A glutamate on a helical face of prephenate dehydrogenase from Gammaproteobacteria is the most distinctive residue of this site: in the starting complex, basic side chains from an antibody Fv surround it. Every structure and outcome here comes from prediction, and nothing has been measured.

Target: MSENLINQRIEDALKAIVPFALQADEILEGLSQENKAKFKAIFPEDSLFKASGNRFLPYMEEIDIDFKALPEPQDPAYETLLTSLVKKMEAVQLILQAFHQLRDYDDEEENPNRPLNS

Starting Fv: VH: QVQLQQSGPRLVRPSQTLSLTCAISGDSISSRSAKWSWIRQSPSRGLEWLGRTYYYSSWNNDYAVSVKSRITVNPDTSRNQFTLQLNSVTPEDTALYYCARRRIGPTSPGYYFDYWGQGTLVTVSS VL: QSALTQPASVSGSPGQSITISCTGTSSDILGLLVVSWYQQHPDKAPKVLLYEVSKRPSGVSSRFSGSKSGNTASLTISGLQAEDQADYHCSSAASVFTWVFGGGTKLTVL

Co-folded model of the target and the binder:
């Protein structure tokens, strides 16, 4: 019962994160050399992840692998692995938040007259 | 209301360049929240994404591997339009060609093509 | 990287529900989290029905619903109507930069 709820919450979080992570990687690939330096710092050099670099997708793939490799709840390693997975998901969300703060955008379609805060 | 209006020749000889234009009304080709694509459709391959152009920081292009060596997609900001050029065409390039918009923004990643041109059937034959 | 696999055709009677599948490989699992579905009537451009698996744009009937399980996405049409007779295409991100479409499914309303 609680296992099904936990798995569903993880799947729902992935559905929310992955589209924005893919969008961020599209934007990062289109940046000039000068702008790439601005975004380099949002990716930690020392992290929970085995993956490293300056793109979101490898981190998302690691999270997906960890999720699918979770043991049954009775396994002694379950709480440790679940805790590590949740921390990785939180870390990616923080990196994605930092990405959005650095990003320039034009929100004409939804809020064409909304003032932009710097 | 966004509209995409296509134009260009419908008959092209093998080895020549296929050239099509997509004119945009109701949006700007320079919108940082839009990416502008060409997609074609044939009975043998169905819908096939070919490439795109978009403005973010600078003008950018991405192309499908299958056509990357032959394709160019160019913006024309003064006319608010973009073009497809496909070099060295063969009869395998005969298809119904569409231009399409993908919207992308901070409040919605919008991973879909929301507006399409009317389609241009291009025949490649001698 | 392979194209998305759809059945070539499906059929149903008015009032019934039908489901169209869209299957990628195991390497497509994350890309299918951005799957979209298009309806295409004869001689018309495709029109989006669903995006990001199950989200409906404004103006699309709630009779169209979507889901995903593993490497398979599904479009379900409930309360089938004659005007639903069309071709249906799925699409997902093949990579950060590229898109793939399924081969398309012809829906016949009997």
């Amino acid at each position: 019962m609680s296992e099904n709820l936990i798995n569903q919450r993880i799947e729902d979080a992935l559905k929310a994160i992955v589209p924005f992570a893919l969008q961020a990687d599209e934007i990062l690939e289109g940046l000039s050399q000068e702008n790439k330096a601005k975004f380099k710092a949002i990716f930690p050099e020392d992290s929970l992840f085995k993956a490293s670099g300056n793109r979101f997708l490898p981190y998302m793939e690691e999270i997906d692998i960890d999720f699918k490799a979770l043991p049954e709840p009775q396994d002694p390693a379950y709480e440790t692995l679940l805790t590590s997975l949740v921390k990785k998901m939180e870390a990616v969300q923080l990196i994605l938040q930092a990405f959005h703060q650095l990003r320039d955008y034009d929100d004409e379609e939804e809020n064409p007259n909304r003032p932009l805060n710097s | 209301q966004v509209q995409l209006q296509q134009s260009g020749p419908r008959l092209v000889r093998p080895s020549q360049t296929l050239s099509l234009t997509c004119a945009i009304s109701g949006d700007s080709i320079s919108s940082r929240s839009a990416k502008w694509s060409w997609i074609r459709q044939s009975p043998s391959r169905g819908l096939e994404w070919l490439g795109r152009t978009y403005y973010y920081s600078s003008w950018n292009n991405d192309y499908a591997v299958s056509v990357k060596s032959r394709i160019t997609v160019n913006p024309d900001t003064s006319r608010n339009q973009f073009t497809l050029q496909l070099n060295s065409v063969t009869p395998e390039d005969t298809a119904l060609y569409y231009c399409a918009r993908r919207r992308i923004g901070p409040t919605s990643p919008g991973y879909y093509f929301d507006y399409w041109g009317q389609g241009t059937l291009v025949t490649v034959s001698s | 990287q392979s194209a998305l696999t759809q059945p070539a055709s499906v059929s149903g009677s008015p009032g019934q529900s039908i489901t169209i599948s869209c299957t990628g490989t195991s390497s497509d699992i994350l890309g299918l989290l951005v799957v979209s579905w298009y309806q295409q009537h004869p001689d018309k451009a495709p029109k989006v029905l669903l995006y990001e698996v199950s989200k409906r744009p404004s103006g699309v009937s709630s009779r169209f619903s979507g889901s995903k399980s593993g490497n398979t996405a599904s479009l379900t049409i409930s309360g089938l109507q004659a005007e639903d007779q069309a071709d249906y295409h799925c699409s997902s991100a093949a990579s950060v930069f590229t898109w793939v479409f399924g081969g398309g499914t012809k829906l016949t309303v009997l």

Binder residues are marked HC (heavy chain) or LC (light chain) and numbered sequentially along each chain, rather than by an antibody scheme. Unmarked residues belong to the target. The glutamate is E26, and it forms salt bridges with HC K35, HC R52 and HC R102. Nearby, CDR-H3 lies over P19 to Q23, while CDR-L1 spans K15, V18, L22 and the helix bearing M60.

## Round 1: LC F97T

LC F97T, in CDR-L3, is predicted to stabilize the complex and gives the new working design. Both side chains rest against E29, but the pose shifts. A small polar residue may suit this acidic neighbor better than a phenyl ring does.

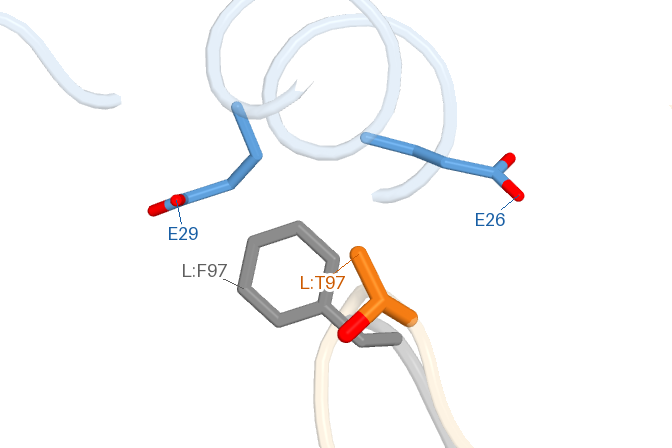
LC F97T beside E26 and E29, with the old side chain in gray, the new one in orange and target residues in blue. These views use one predicted model apiece and draw its polar contacts as dashes; the text counts only contacts that most of the models share.

## Round 2: HC S108E

In CDR-H3, HC S108E is predicted to be neutral and is not kept. Serine only grazes F20, and glutamate brushes Q23 as well without finding a charged partner.

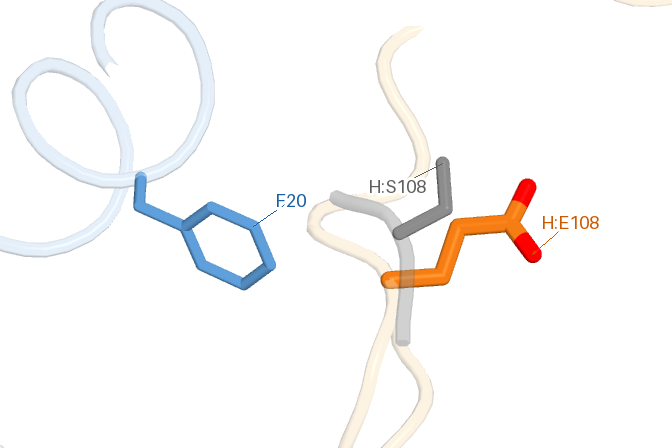
HC S108E near target F20.

## Round 3: HC S108T

HC S108T performs on a par with the working design in silico, so serine stays. Threonine adds a methyl group, yet its contact with F20 and Q23 is only glancing.

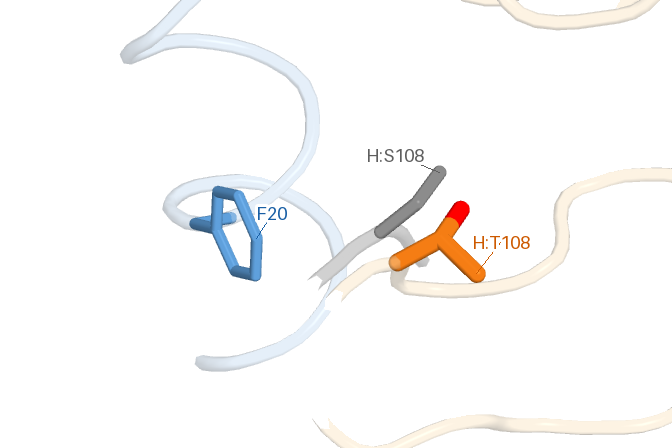
HC S108T with target F20.

## Round 4: LC L33N

The calculation is indifferent to LC L33N in CDR-L1, and leucine is retained. Asparagine keeps K15 and V18 but loses L14. Meanwhile LC I29 picks up V18 and D64, and LC L30 leaves M60, E61 and D64 for L22. This repacking may offset the lost hydrophobic contact.

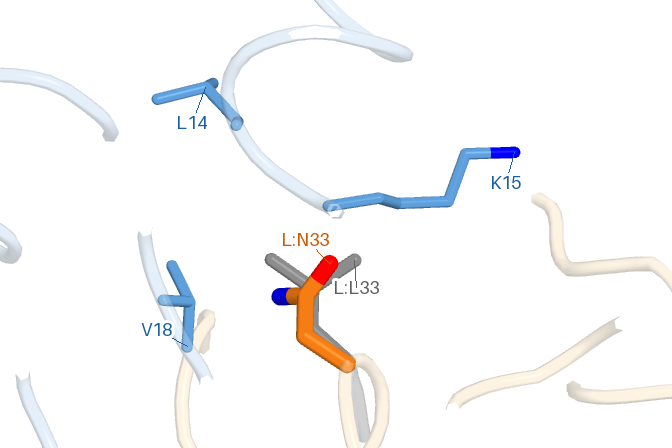
LC L33N facing L14, K15 and V18.

## Round 5: HC S108W

HC S108W is expected to leave binding about the same and is set aside. Even an indole merely skims F20 and Q23. The pose moves, separating HC R32 from its salt-bridge partner D107 and HC P109 from Q23, at no evident net cost.

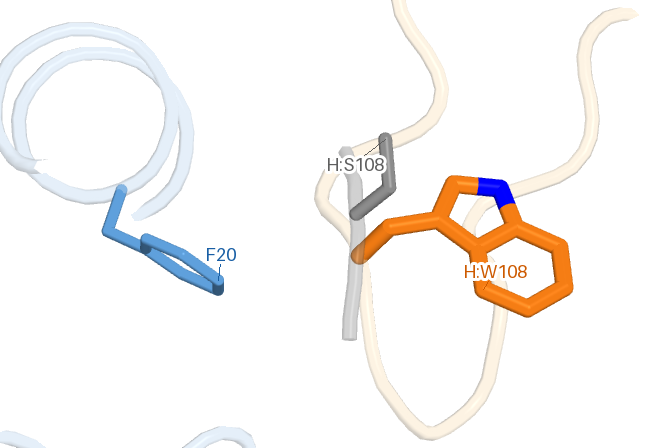
HC S108W next to target F20.

## Round 6: HC Y56K

HC Y56K, in CDR-H2, is predicted to destabilize the complex and is dropped. Tyrosine lies against I27 and R103 and hydrogen-bonds to R103 and D107. Lysine trades all of that for a salt bridge to D107, and HC K35 stops packing against E26. The charge pair apparently cannot replace a ring that supplies both surface and a hydroxyl.

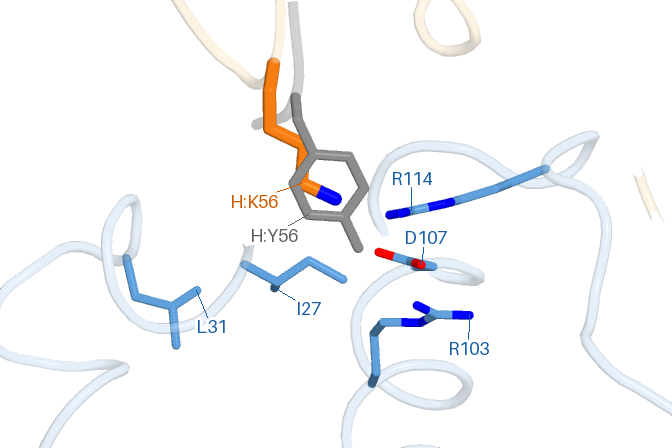
HC Y56K among I27, L31, R103, D107 and R114.

## Round 7: HC R52Y

HC R52Y, also in CDR-H2, is strongly disfavored by the calculation, so arginine remains. Tyrosine cannot reproduce the salt bridge to E26, which is the likely cause. The variant cannot be placed reliably on the target, so its contacts are unknown.

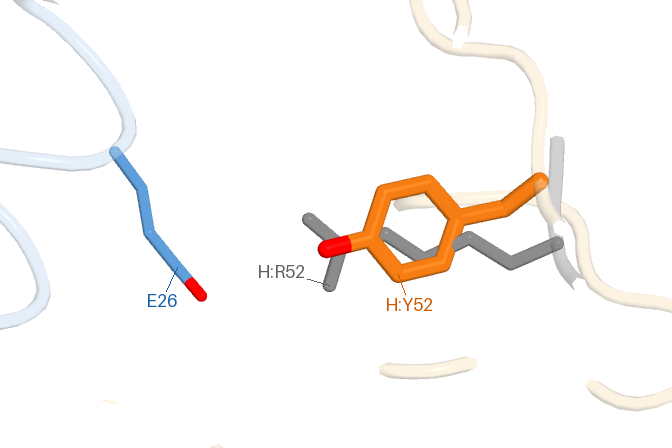
HC R52Y at target E26.

## Round 8: LC V96N

With LC V96N in CDR-L3, the Fv is expected to be a much weaker binder, and valine stays. Valine sits against D25, E26 and E29, whereas asparagine yields no trustworthy model of the complex. Despite the acidic surroundings, the position may need a compact nonpolar shape, since an amide is costly to bury without suitable partners.

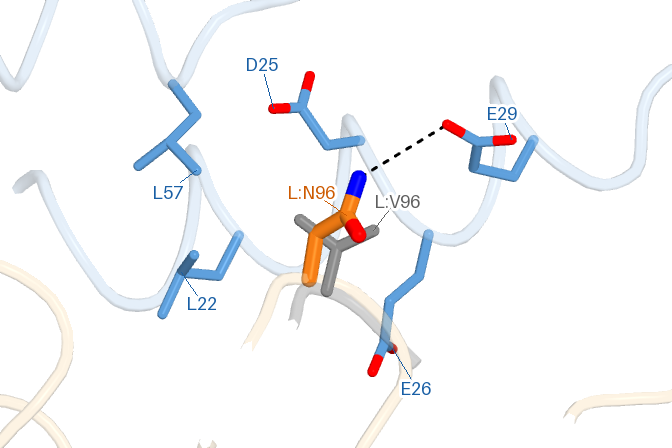
LC V96N with L22, D25, E26, E29 and L57.

## Round 9: LC V53A

LC V53A, in CDR-L2, underperforms in silico and is discarded. Valine makes only marginal contact with K15, and alanine has no consistent partner. The pose shifts, taking LC L30 off M60, E61 and D64. HC R32 gains a salt bridge to E110 but also presses against the like-charged R114. The penalty may come from these distant changes.

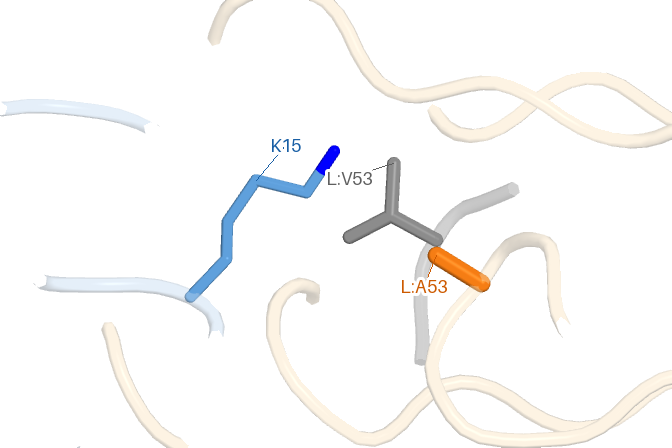
LC V53A near target K15.

## Round 10: LC L33Y

LC L33Y is predicted to be beneficial and joins LC F97T in the working design. Tyrosine preserves the packing against L14, K15 and V18 and adds a hydrogen bond to E11. LC K68 also forms a salt bridge with E11, while LC L30 gains L57 and cedes D64 to LC I29. The ring seems to do leucine's job while delivering a hydroxyl to the polar edge of the patch.

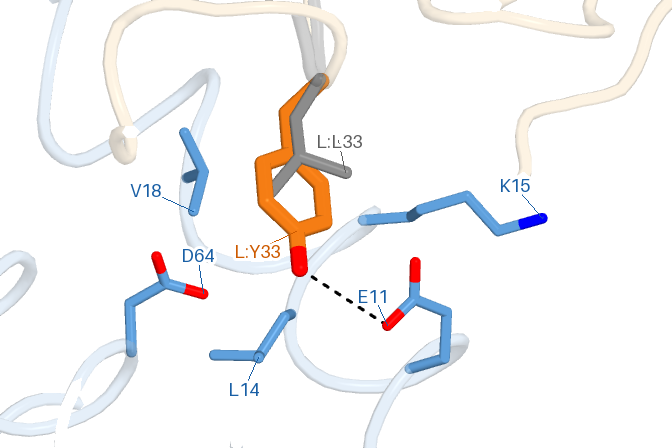
LC L33Y with E11, L14, K15, V18 and D64.

## Round 11: HC K35R

HC K35R, in CDR-H1, leaves predicted stability essentially unchanged and is not adopted. Arginine keeps the salt bridge to E26, though without lysine's packing there, and LC L30 exchanges L57 for D64. Either positive side chain appears to serve.

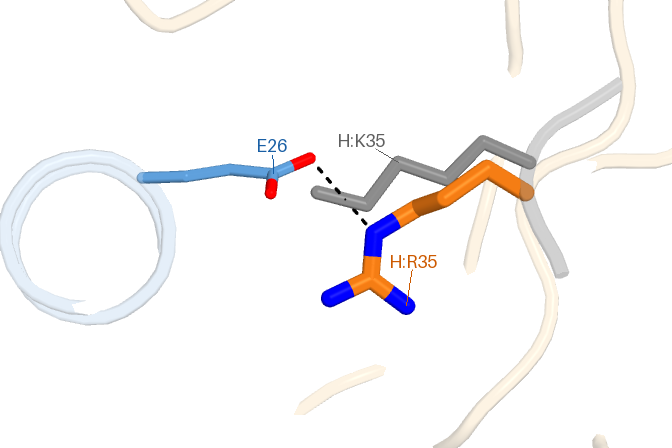
HC K35R at target E26.

## Round 12: LC I29K

LC I29K, in CDR-L1, is neither favored nor disfavored by the calculation, so isoleucine stays. Lysine leans on E61 instead of D64, with no salt bridge. LC L30 takes over D64, and HC S57 gains a hydrogen bond to E110, so the contacts seem largely to be redistributed.

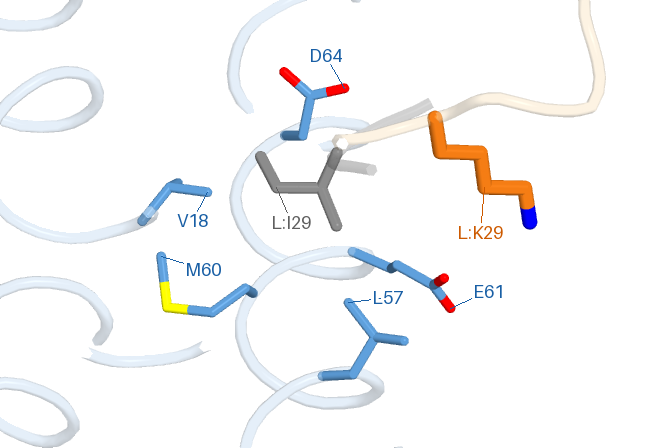
LC I29K among V18, L57, M60, E61 and D64.

## Round 13: LC Y33E

LC Y33E is predicted to be deleterious, and tyrosine is kept. Glutamate still touches K15 and V18 but loses L14 and the hydrogen bond to E11, and the salt bridge from LC K68 to E11 goes too. Asparagine also gave up L14 yet matched leucine, so losing E11, perhaps through charge repulsion, is the likelier explanation.

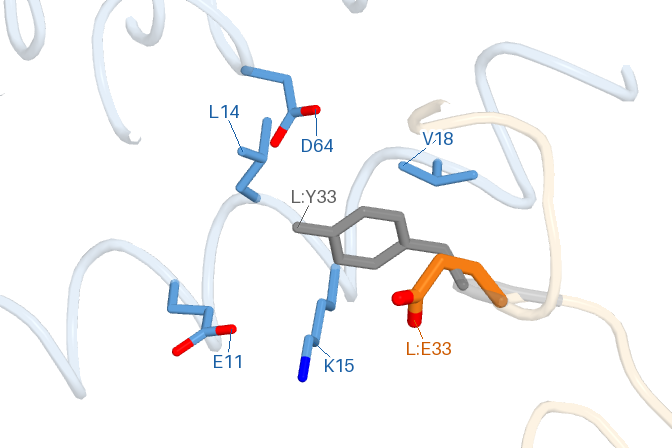
LC Y33E with E11, L14, K15, V18 and D64.

## Round 14: LC G31Y

LC G31Y, in CDR-L1, outperforms the working design in silico and is carried forward. Glycine has no lasting contact, whereas tyrosine settles against L22, and LC L30 regains D64. Covering the hydrophobic leucine plausibly outweighs the losses: the packing of HC K35 against E26 and of LC I29 against D64, and the salt bridge between LC K68 and E11.

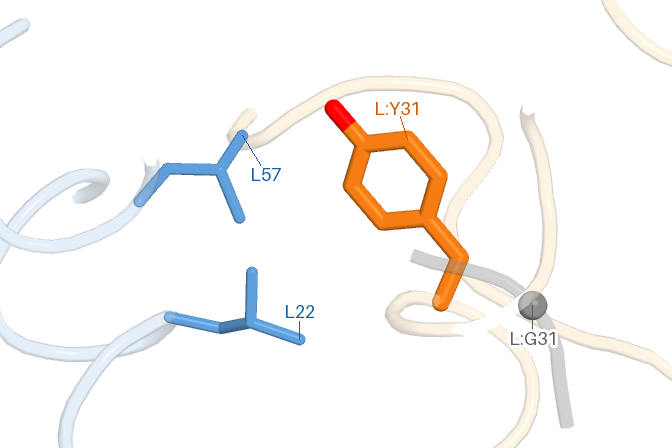
LC G31Y beside L22 and L57.

## Round 15: HC K35R

On this new background, HC K35R is again predicted to be neutral, and lysine remains. The salt bridge to E26 persists. HC Y56 gains a hydrogen bond to D107 and HC N60 meets G30, while HC Y111 loses its hydrogen bond to E26, changes that may roughly cancel.

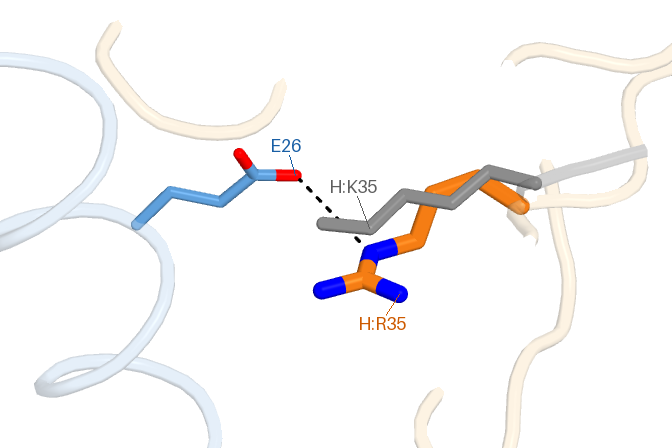
HC K35R facing target E26.

## Round 16: HC S108E

HC S108E, repeated on the current working design, makes no appreciable difference to the calculation and is left out. As before, serine skims F20, and glutamate skims both F20 and Q23. The hydrogen bond from HC Y111 to E26 disappears without apparent penalty.

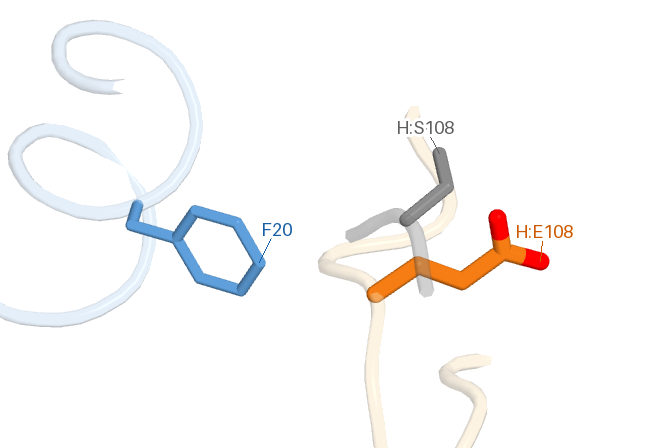
HC S108E beside target F20.

## Round 17: HC Y111L

HC Y111L, in CDR-H3, is expected to bind about as well as the working design and is not taken up. Tyrosine lies against L22 and Q23 and hydrogen-bonds to their backbone and to E26, while leucine contacts only P19. Elsewhere HC R32 gains packing against R114 and HC K35 against E26, and LC L30 loses L57. The contacts do not readily explain why so much change costs so little.

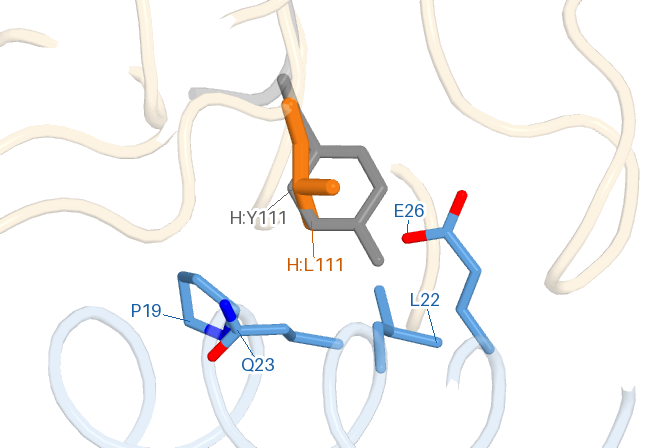
HC Y111L with P19, L22, Q23 and E26.

## The final design and what the target wants

The best design overall is LC F97T + LC L33Y + LC G31Y, which is expected to be a much stronger binder than the start and has a confidently predicted interface.

Final Fv: VH: QVQLQQSGPRLVRPSQTLSLTCAISGDSISSRSAKWSWIRQSPSRGLEWLGRTYYYSSWNNDYAVSVKSRITVNPDTSRNQFTLQLNSVTPEDTALYYCARRRIGPTSPGYYFDYWGQGTLVTVSS VL: QSALTQPASVSGSPGQSITISCTGTSSDILYLYVVSWYQQHPDKAPKVLLYEVSKRPSGVSSRFSGSKSGNTASLTISGLQAEDQADYHCSSAASVTTWVFGGGTKLTVL

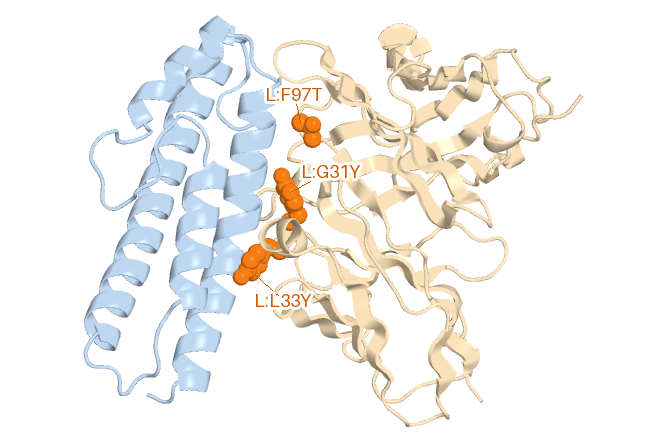
The whole final complex, with the target in pale blue, the binder in pale orange and the side chains that differ from the start as orange spheres.

The predictions favor positive charge around E26, supplied by HC K35, HC R52 and HC R102. Lysine and arginine both serve at HC 35, arginine is far preferable to tyrosine at HC 52, and HC R102 is untested. Beside this cluster, they favor compact side chains in CDR-L3: valine at LC 96 against D25 and E29, and threonine over phenylalanine at LC 97.

On the flanks, the calculation prefers tyrosine where the target offers hydrophobic surface, often with a polar edge. LC Y33 covers L14, K15 and V18 while reaching E11, LC Y31 covers L22, and HC Y56 lies on I27, L31 and R103. By contrast, HC 108 tolerates every residue tried without gain, and HC 111 accepts leucine.

The changes the predictions argue against are removing the charge at HC 52, placing an amide at LC 96, trimming LC V53 to alanine, and exchanging tyrosine for lysine at HC 56 or for glutamate at LC 33.